# Edits to a minibinder against a polyketide cyclase

The target is a polyketide cyclase from Pseudomonadota.

Target sequence: MATIWWEQAVAVPAAVAWAALRRVDRAQVLFSPVLVDGCMHGDIRELVFANGLQVKERIVSVDEQKRRVAYSAQGAPFEHHSASMQVVEDTRGGCRLIWVSDFLPDTLEEAVRPLVIEGAAAFAANLEAGHSLD

Starting binder sequence: SSDERYERMYRASIRTYKRLVRKTKRALASGKASRREARRLRRYLAWFQKMLRGTQRALARVLRRRNQ

Predicted structure:
């Protein structure tokens, strides 16, 4: 089993970051340019990466109190996938994105980690630039 | 700057995917994988090659933007 735990500092208030993260159907904007397209039907979002990868993700939970989104990537190459993104206040100002991804097989960890790092950086950059999700 | 950060990240990702592609090709070429393992390795290889090509394109876009 592989677990990626990545934390990203974001120079905006936690409430601002959460207002963006909770709009799960707009991830293609929030994580631009790593994501380039997306749509959502029911609880499944379909995302297109700049690298051409297409994924379907089931949104498992949007927790307003914890400021946490839980989701699961569907299908190959994963035998199992569960992930969450959470925004928390940072005592030094701004907030932190806590991104946890648990999956099988663990041999994919090295391949998945760059996507998490790149996505977290895009999240921070878009919020710090004040880009609209509309 | 954000573009400098993206360039560094994409270059690191490209190194990773190149390594994964080479490792997977070597494993397949060895002839030691079972039929089931070889099918899995071919699936991973295709995925890594797609990630490599896409990340190279993403880097190229950043480099063009930085040159403007």
């Amino acid at each position: 089993m592989a677990t990626i735990w990545w934390e990203q500092a974001v120079a905006v208030p936690a409430a601002v970051a959460w207002a963006a993260l909770r709009r799960v159907d707009r991830a293609q904007v929030l994580f631009s340019p790593v994501l380039v397209d997306g749509c959502m039907h029911g609880d499944i979002r379909e995302l297109v990466f700049a690298n051409g990868l297409q994924v379907k993700e089931r949104i498992v939970s949007v927790d307003e109190q914890k400021r946490r989104v839980a989701y699961s990537a569907q299908g190959a190459p994963f035998e199992h996938h569960s992930a969450s993104m959470q925004v928390v206040e940072d005592t030094r100002g701004g907030c932190r994105l806590i991104w946890v991804s648990d999956f099988l097989p663990d041999t994919l960890e090295e391949a998945v980690r760059p996507l998490v790092i790149e996505g977290a950086a895009a999240f921070a950059a878009n919020l710090e630039a004040g880009h609209s999700l509309d | 700057s954000s573009d400098e950060r993206y360039e560094r990240m994409y270059r690191a990702s490209i190194r990773t995917y190149k390594r994964l592609v080479r490792k997977t090709k070597r494993a397949l070429a060895s002839g030691k994988a079972s039929r089931r393992e070889a099918r899995r390795l071919r699936r991973y290889l295709a995925w890594f090659q797609k990630m490599l090509r896409g990340t190279q394109r993403a880097l190229a876009r950043v480099l063009r933007r930085r040159n403007q």

All structures and binding outcomes described here are computed, not measured.

## Lys50Phe

Binder Lys50, in helix 2, lies against target Gly52 and hydrogen-bonds to its backbone. The Lys50Phe edit is predicted to boost affinity and is carried forward. Phe50 gives up the hydrogen bond but contacts both Gly52 and Leu53, while binder Arg61 gains a hydrogen bond to the backbone of target Ala50. An aromatic ring probably suits this nonpolar patch of strand.

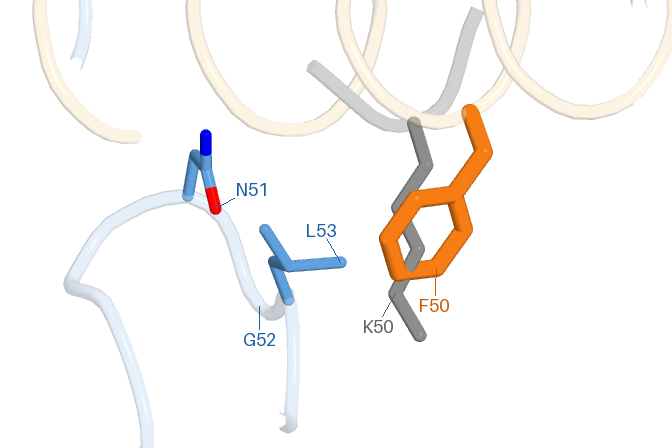
Lys50Phe beside target Asn51, Gly52 and Leu53, with the old side chain gray, the new one orange and target residues blue. These views use one predicted model apiece and draw its polar contacts as dashes; a bond that most other predictions lack is treated as absent in the text.

## Ser13Asn, Phe48Arg and Ala58Ile

Binder Ser13 contacts target Pro114 and hydrogen-bonds to Glu118, Phe48 rests on target Leu108 and Ala111, and Ala58 meets target Ala50. This mutant is a large downgrade to predicted binding and is dropped. No reliable complex emerges, so its contacts are unknown. Placing a charge on a nonpolar surface or crowding the small positions could be responsible.

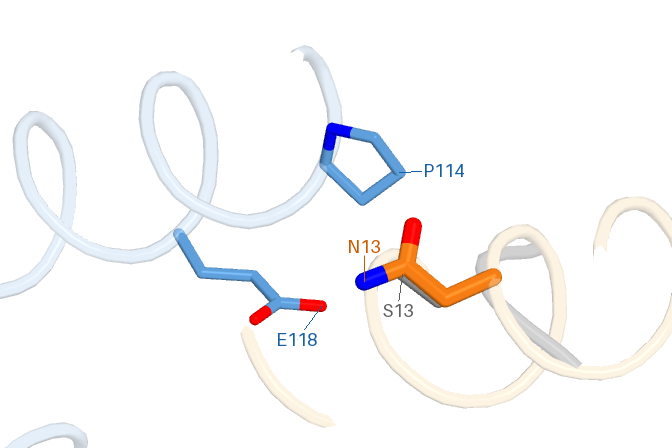
Ser13Asn, overlaid on the earlier design's pose, near target Pro114 and Glu118.

## Leu20Asn, Gly54Glu and Arg61Gln

Binder Leu20 contacts target Glu110 and Ala111, Gly54 grazes target Ala50 and Asn51, and Arg61 bonds to the Ala50 backbone. The mutant's modelled grip loosens sharply, and it is discarded. It cannot be placed on the target with confidence. Glutamate may not fit at position 54, although this mutant does not separate the edits.

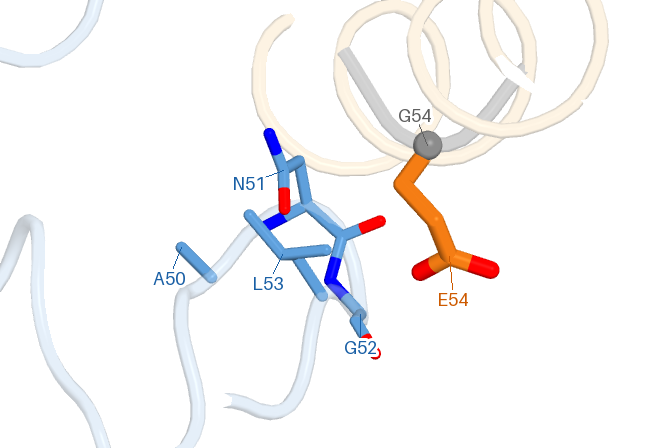
Gly54Glu, overlaid on the earlier design's pose, beside target Ala50 through Leu53.

## Ser2Gln, Phe48His and Ala58Ser

Binder Ser2 brushes target Ala125, Phe48 covers target Leu108 and Ala111, and Ala58 meets target Ala50. For predicted binding, these edits are harmful, and none is kept. Gln2 remains marginal, His48 and Ser58 make only faint contact, and binder Thr16 leaves target Glu110. Weaker nonpolar packing along helix 2 is a plausible cause.

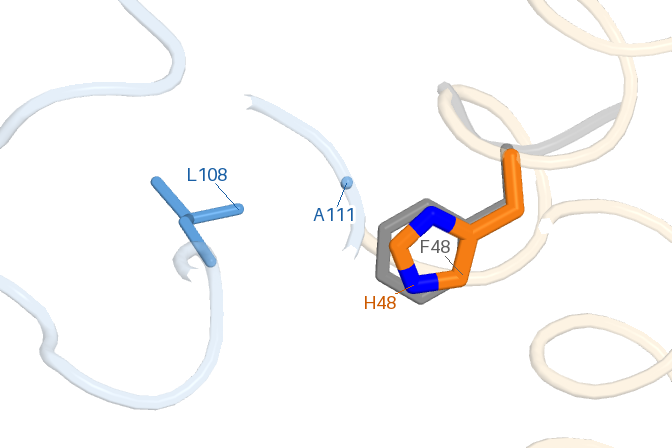
Phe48His with target Leu108 and Ala111.

## Met9Lys

This mutant alters binder Met9, which extends from helix 1 onto target Ile117, Glu118 and Ala121. Predicted binding is greatly diminished, so methionine stays. Lys9 contacts only Glu118, without forming a salt bridge, and binder Ser13 loses target Pro114. Despite the nearby acid, the site appears to prefer a nonpolar side chain.

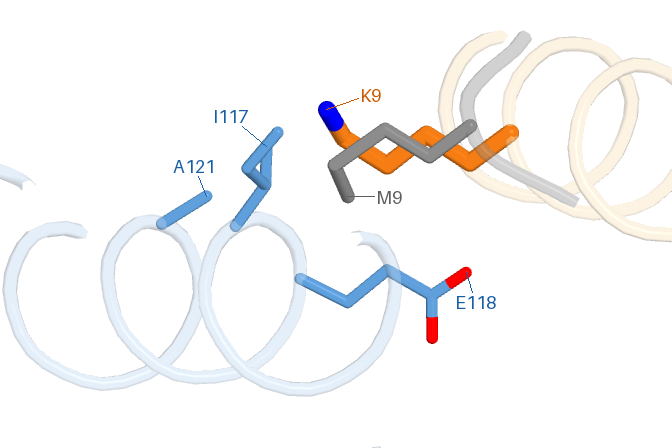
Met9Lys with target Ile117, Glu118 and Ala121.

## Ser13Ala

Binder Ser13, in helix 1, touches target Pro114 and hydrogen-bonds to Glu118. After Ser13Ala, the binder is expected to hold the target more tightly than the best design so far does, and the edit is kept. Ala13 retains the Pro114 contact without the hydrogen bond. That bond may not have repaid the cost of taking a hydroxyl out of water, and alanine also favors helix formation.

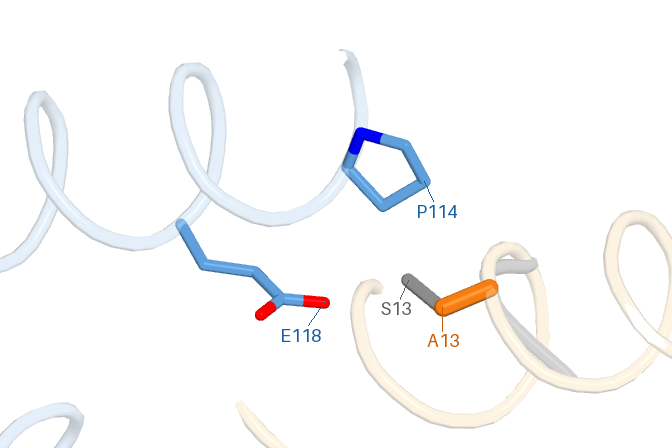
Ser13Ala with target Pro114 and Glu118.

## Tyr6Phe, Tyr44Lys and Phe50Arg

Binder Tyr6 contacts target Pro33 and Ala122, Tyr44 covers target Pro105 and Leu108, and Phe50 lies on target Gly52 and Leu53. Together the edits compromise predicted affinity and are dropped.

Phe6 shifts to target Ala121 and Ala122, Lys44 only grazes target Thr107, and Arg50 bonds to the Gly52 backbone while touching Leu53. Binder Arg5 gains contacts with target Gln8 and Ala121, but Phe48 loses target Leu108 and Ala58 loses target Ala50. The new hydrogen bonds seem not to offset the lost packing.

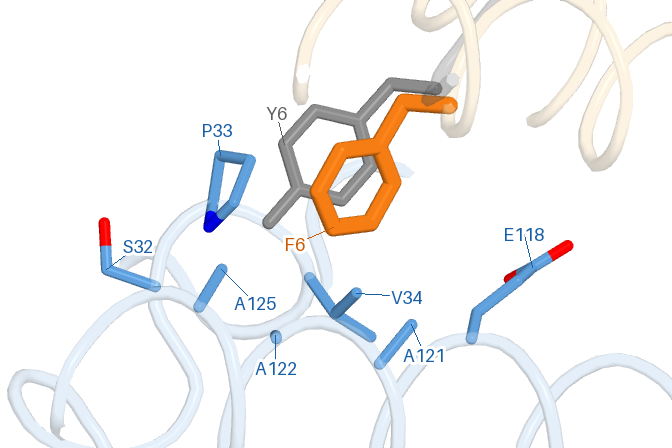
Tyr6Phe among target residues including Pro33, Ala121 and Ala122.

## Tyr6Arg, Met9Gly and Ala58Leu

Binder Tyr6 meets target Pro33 and Ala122, Met9 spans target Ile117, Glu118 and Ala121, and Ala58 touches target Ala50. The combination is a downgrade to computed binding and is not retained. Arg6 and Gly9 scarcely reach the target, and binder Tyr10 loses target Glu118. Leu58 adds contact with target Asn51, whose backbone also bonds to binder Arg57, but the losses along helix 1 probably dominate.

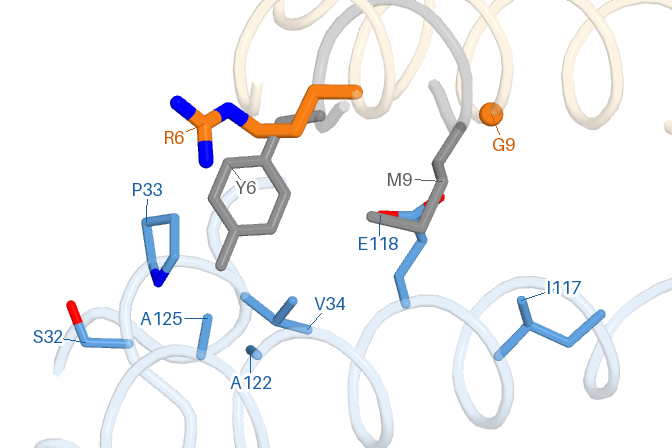
Tyr6Arg and Met9Gly near target Pro33, Ile117, Glu118 and Ala122.

## Trp47Phe

Binder Trp47, in helix 2, sits against target Pro77, Leu108 and Ala111. The mutant's predicted grip neither tightens nor loosens appreciably, so tryptophan remains. Phe47 keeps Pro77 and Leu108 but loses Ala111, suggesting that a smaller ring supplies the packing that matters.

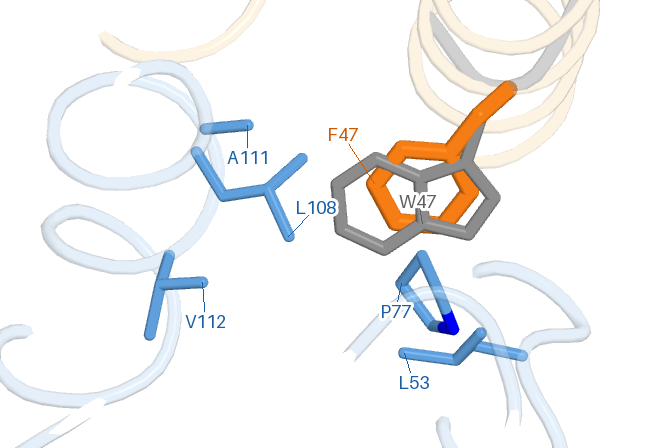
Trp47Phe among target Leu53, Pro77, Leu108, Ala111 and Val112.

## Arg40Phe, Tyr44Val and Met51Ser

Binder Arg40 has no stable target contact, Tyr44 covers target Pro105 and Leu108, and Met51 lies against target Leu53 and Leu115. For modelled binding, these helix 2 edits are very harmful, and they are discarded.

Phe40 reaches target Pro77, Glu79 and Pro105, and binder Thr55 bonds to target Asn51. However, Val44 and Ser51 only skim the surface, and binder Tyr6 and Met9 lose contacts on the target helix. Shortening the side chains at 44 and 51 may remove support for the whole interface.

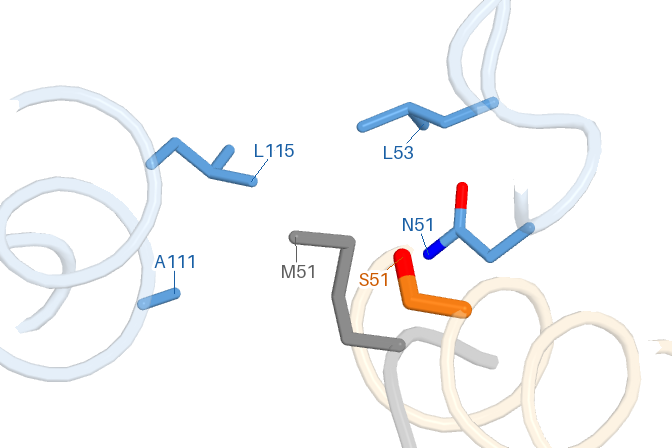
Met51Ser with target Asn51, Leu53, Ala111 and Leu115.

## Tyr6Trp, Thr55Asp and Ala58Pro

Binder Tyr6 contacts target Pro33 and Ala122, Thr55 brushes target Asn51, and Ala58 meets target Ala50. Predicted binding is strongly diminished by these edits, and none is kept. Trp6 spreads onto target Val34, Glu118 and Ala121 as well, and Pro58 still meets Ala50. Asp55 bonds to Asn51 but sits near the similarly negative Glu118. Charge repulsion, proline's disruption of helix 2, or both could outweigh the added packing.

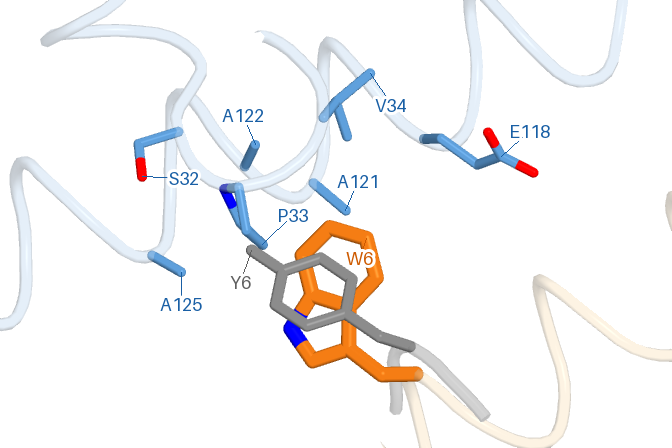
Tyr6Trp near target Pro33, Val34, Glu118, Ala121 and Ala122.

## Arg19Lys

Binder Arg19, in helix 1, forms a salt bridge with target Glu110. After Arg19Lys, the binder is predicted to hold on about as tightly as the best design so far, which keeps arginine. Lys19 forms the same bridge, consistent with the conserved charge.

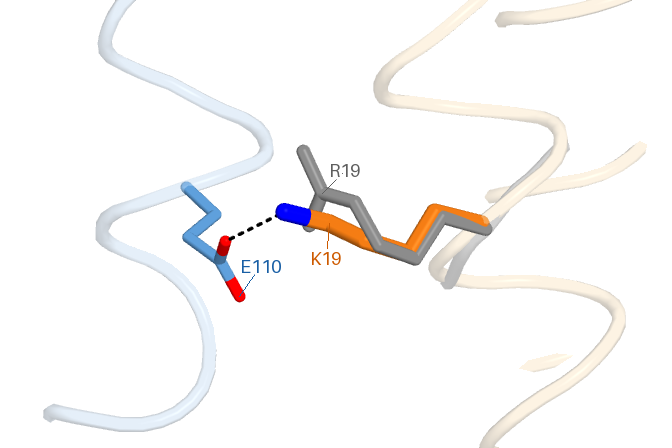
Arg19Lys with target Glu110.

## Gly54Met

Binder Gly54, in helix 2, lightly touches the target loop at Ala50 and Asn51. The Gly54Met edit severely compromises predicted affinity and is dropped. There is no dependable bound structure to inspect. Glycine probably lets the helix approach the loop more closely than a long side chain permits.

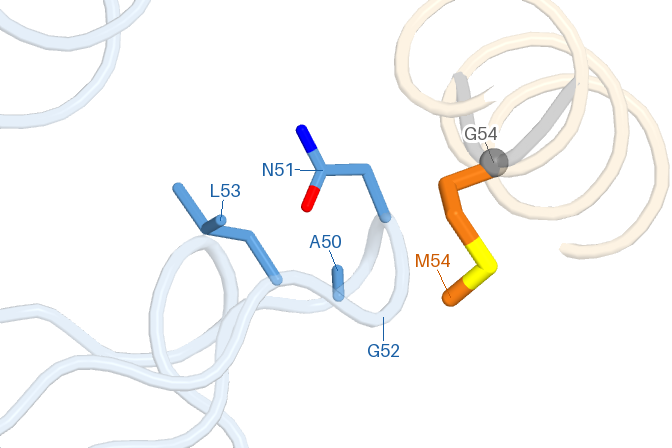
Gly54Met, overlaid on the earlier design's pose, beside target Ala50 through Leu53.

## Arg5Leu, Met9Leu and Arg40Lys

Binder Arg5 grazes target Ala121, Met9 contacts target Ile117, Glu118 and Ala121, and Arg40 has no lasting partner on the target. This mutant is an upgrade to predicted binding, and all its edits are carried forward.

Leu5 settles onto Ala121, Leu9 contacts only Glu118, and Lys40 stays unengaged. Binder Tyr6 gains target Val34, while Thr16 loses target Glu110. Leu9 has the same partner that Lys9 had, so its nonpolar character, or Leu5 covering Ala121, may make the difference. No single edit can be credited.

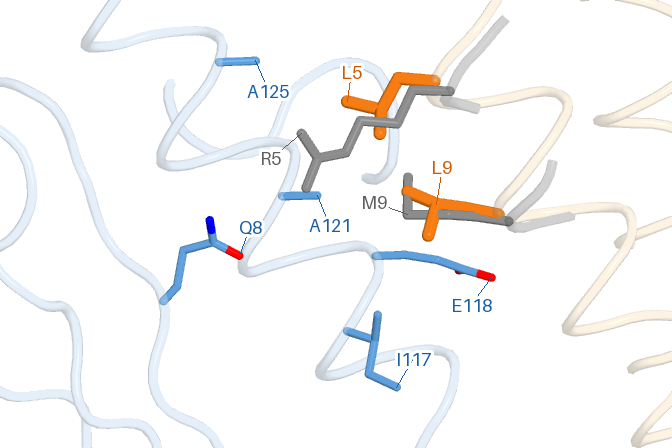
Met9Leu and Arg5Leu near target Ile117, Glu118, Ala121 and Ala125.

## Leu9Met, Leu20Val and Phe50Asn

Binder Leu9 touches target Glu118, Leu20 meets target Glu110 and Ala111, and Phe50 covers target Gly52 and Leu53. The mutant's computed grip loosens, and it is set aside. Met9 regains target Ala121 as binder Leu5 loses it, Val20 keeps only Glu110, and Asn50 merely brushes target Asn51. Binder Thr16 gains packing, and binder Lys23 forms a salt bridge to Glu110. Losing the ring at 50 probably contributes, given its earlier benefit alone.

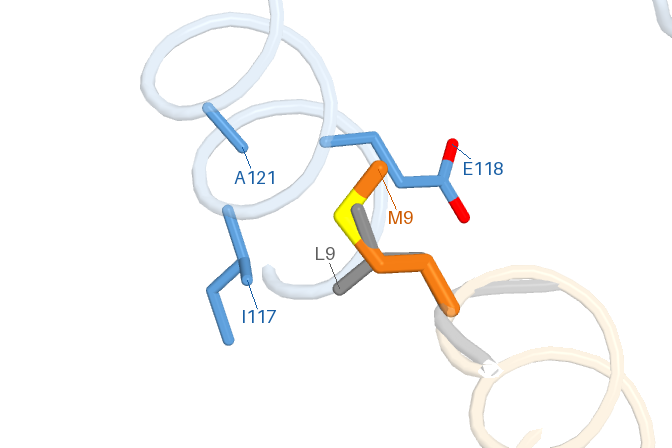
Leu9Met with target Ile117, Glu118 and Ala121.

## Gly54Ile

Binder Gly54 sits just within reach of target Ala50 and Asn51. For predicted binding, Gly54Ile is very harmful, and glycine stays. No trustworthy placement is found, as with the methionine and glutamate mutants, which points to a lack of room regardless of polarity.

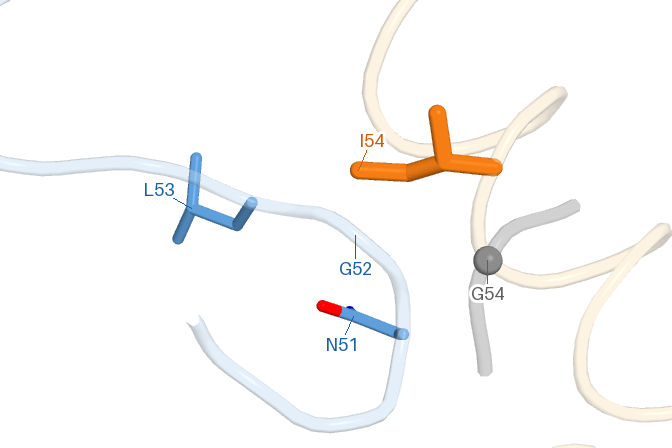
Gly54Ile, overlaid on the earlier design's pose, beside target Asn51, Gly52 and Leu53.

## Arg19Gln, Leu20Ile and Arg61Asp

Binder Arg19 pairs with target Glu110, Leu20 contacts target Glu110 and Ala111, and Arg61 bonds to the backbone of target Ala50. Modelled binding is essentially unaffected by these edits, and they are not adopted. Ile20 keeps leucine's contacts, whereas Gln19 and Asp61 disengage. Binder Tyr44 gains target Thr107, and Leu5 loses target Ala121. The arginine interactions appear dispensable, perhaps because water competes for them.

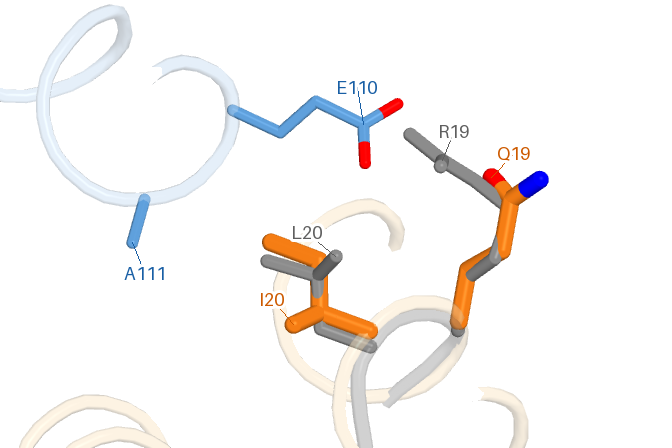
Leu20Ile and Arg19Gln with target Glu110 and Ala111.

## Leu20Glu

Binder Leu20, in helix 1, rests on target Glu110 and Ala111. After Leu20Glu, the expected hold is about as tight as that of the best design so far, so leucine stays. Glu20 touches only Glu110, and binder Arg19 loses its salt bridge. New packing of binder Thr16 on target Glu110 and Pro114, and of Tyr44 on target Thr107, may compensate.

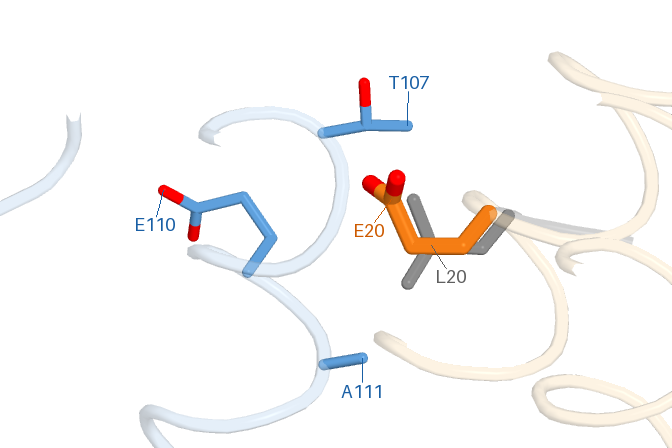
Leu20Glu with target Thr107, Glu110 and Ala111.

## The final design

The best design overall carries Arg5Leu, Met9Leu, Ser13Ala, Arg40Lys and Lys50Phe. Its predicted binding is far better than that of the starting design, and its interface is modelled with confidence.

Final binder sequence: SSDELYERLYRAAIRTYKRLVRKTKRALASGKASRREARKLRRYLAWFQFMLRGTQRALARVLRRRNQ

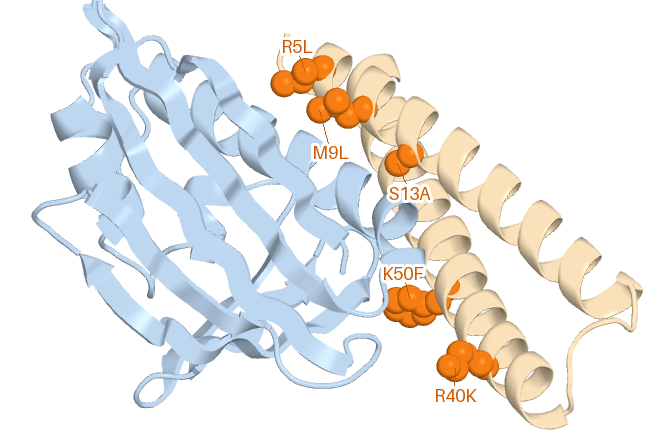
The final complex, with the target pale blue, the binder pale orange and side chains that differ from the start as orange spheres.

## What the target wants from a binder

The predictions favor nonpolar packing from both binder helices. On helix 1, Leu5, Tyr6, Leu9, Tyr10 and a small Ala13 follow the target helix from Pro114 to Ala122, with Tyr6 also reaching target Pro33 and Val34. Binder Tyr17 contacts target Ala111 and Pro114 and bonds to the Ala111 backbone, though no mutant tests it.

On helix 2, the predictions favor an aromatic ring at 50 against target Gly52 and Leu53, and accept tryptophan or phenylalanine at 47 against target Pro77 and Leu108. Binder Tyr44, Phe48 and Met51 appear best left large and hydrophobic, although that evidence comes from combined edits. Positions 19, 20 and 61 look more permissive.

Above all, the predictions favor keeping glycine at binder position 54 and avoiding lysine at 9. Less directly, they argue against an acid at 55, proline at 58, and trading hydrophobic packing for extra hydrogen bonds.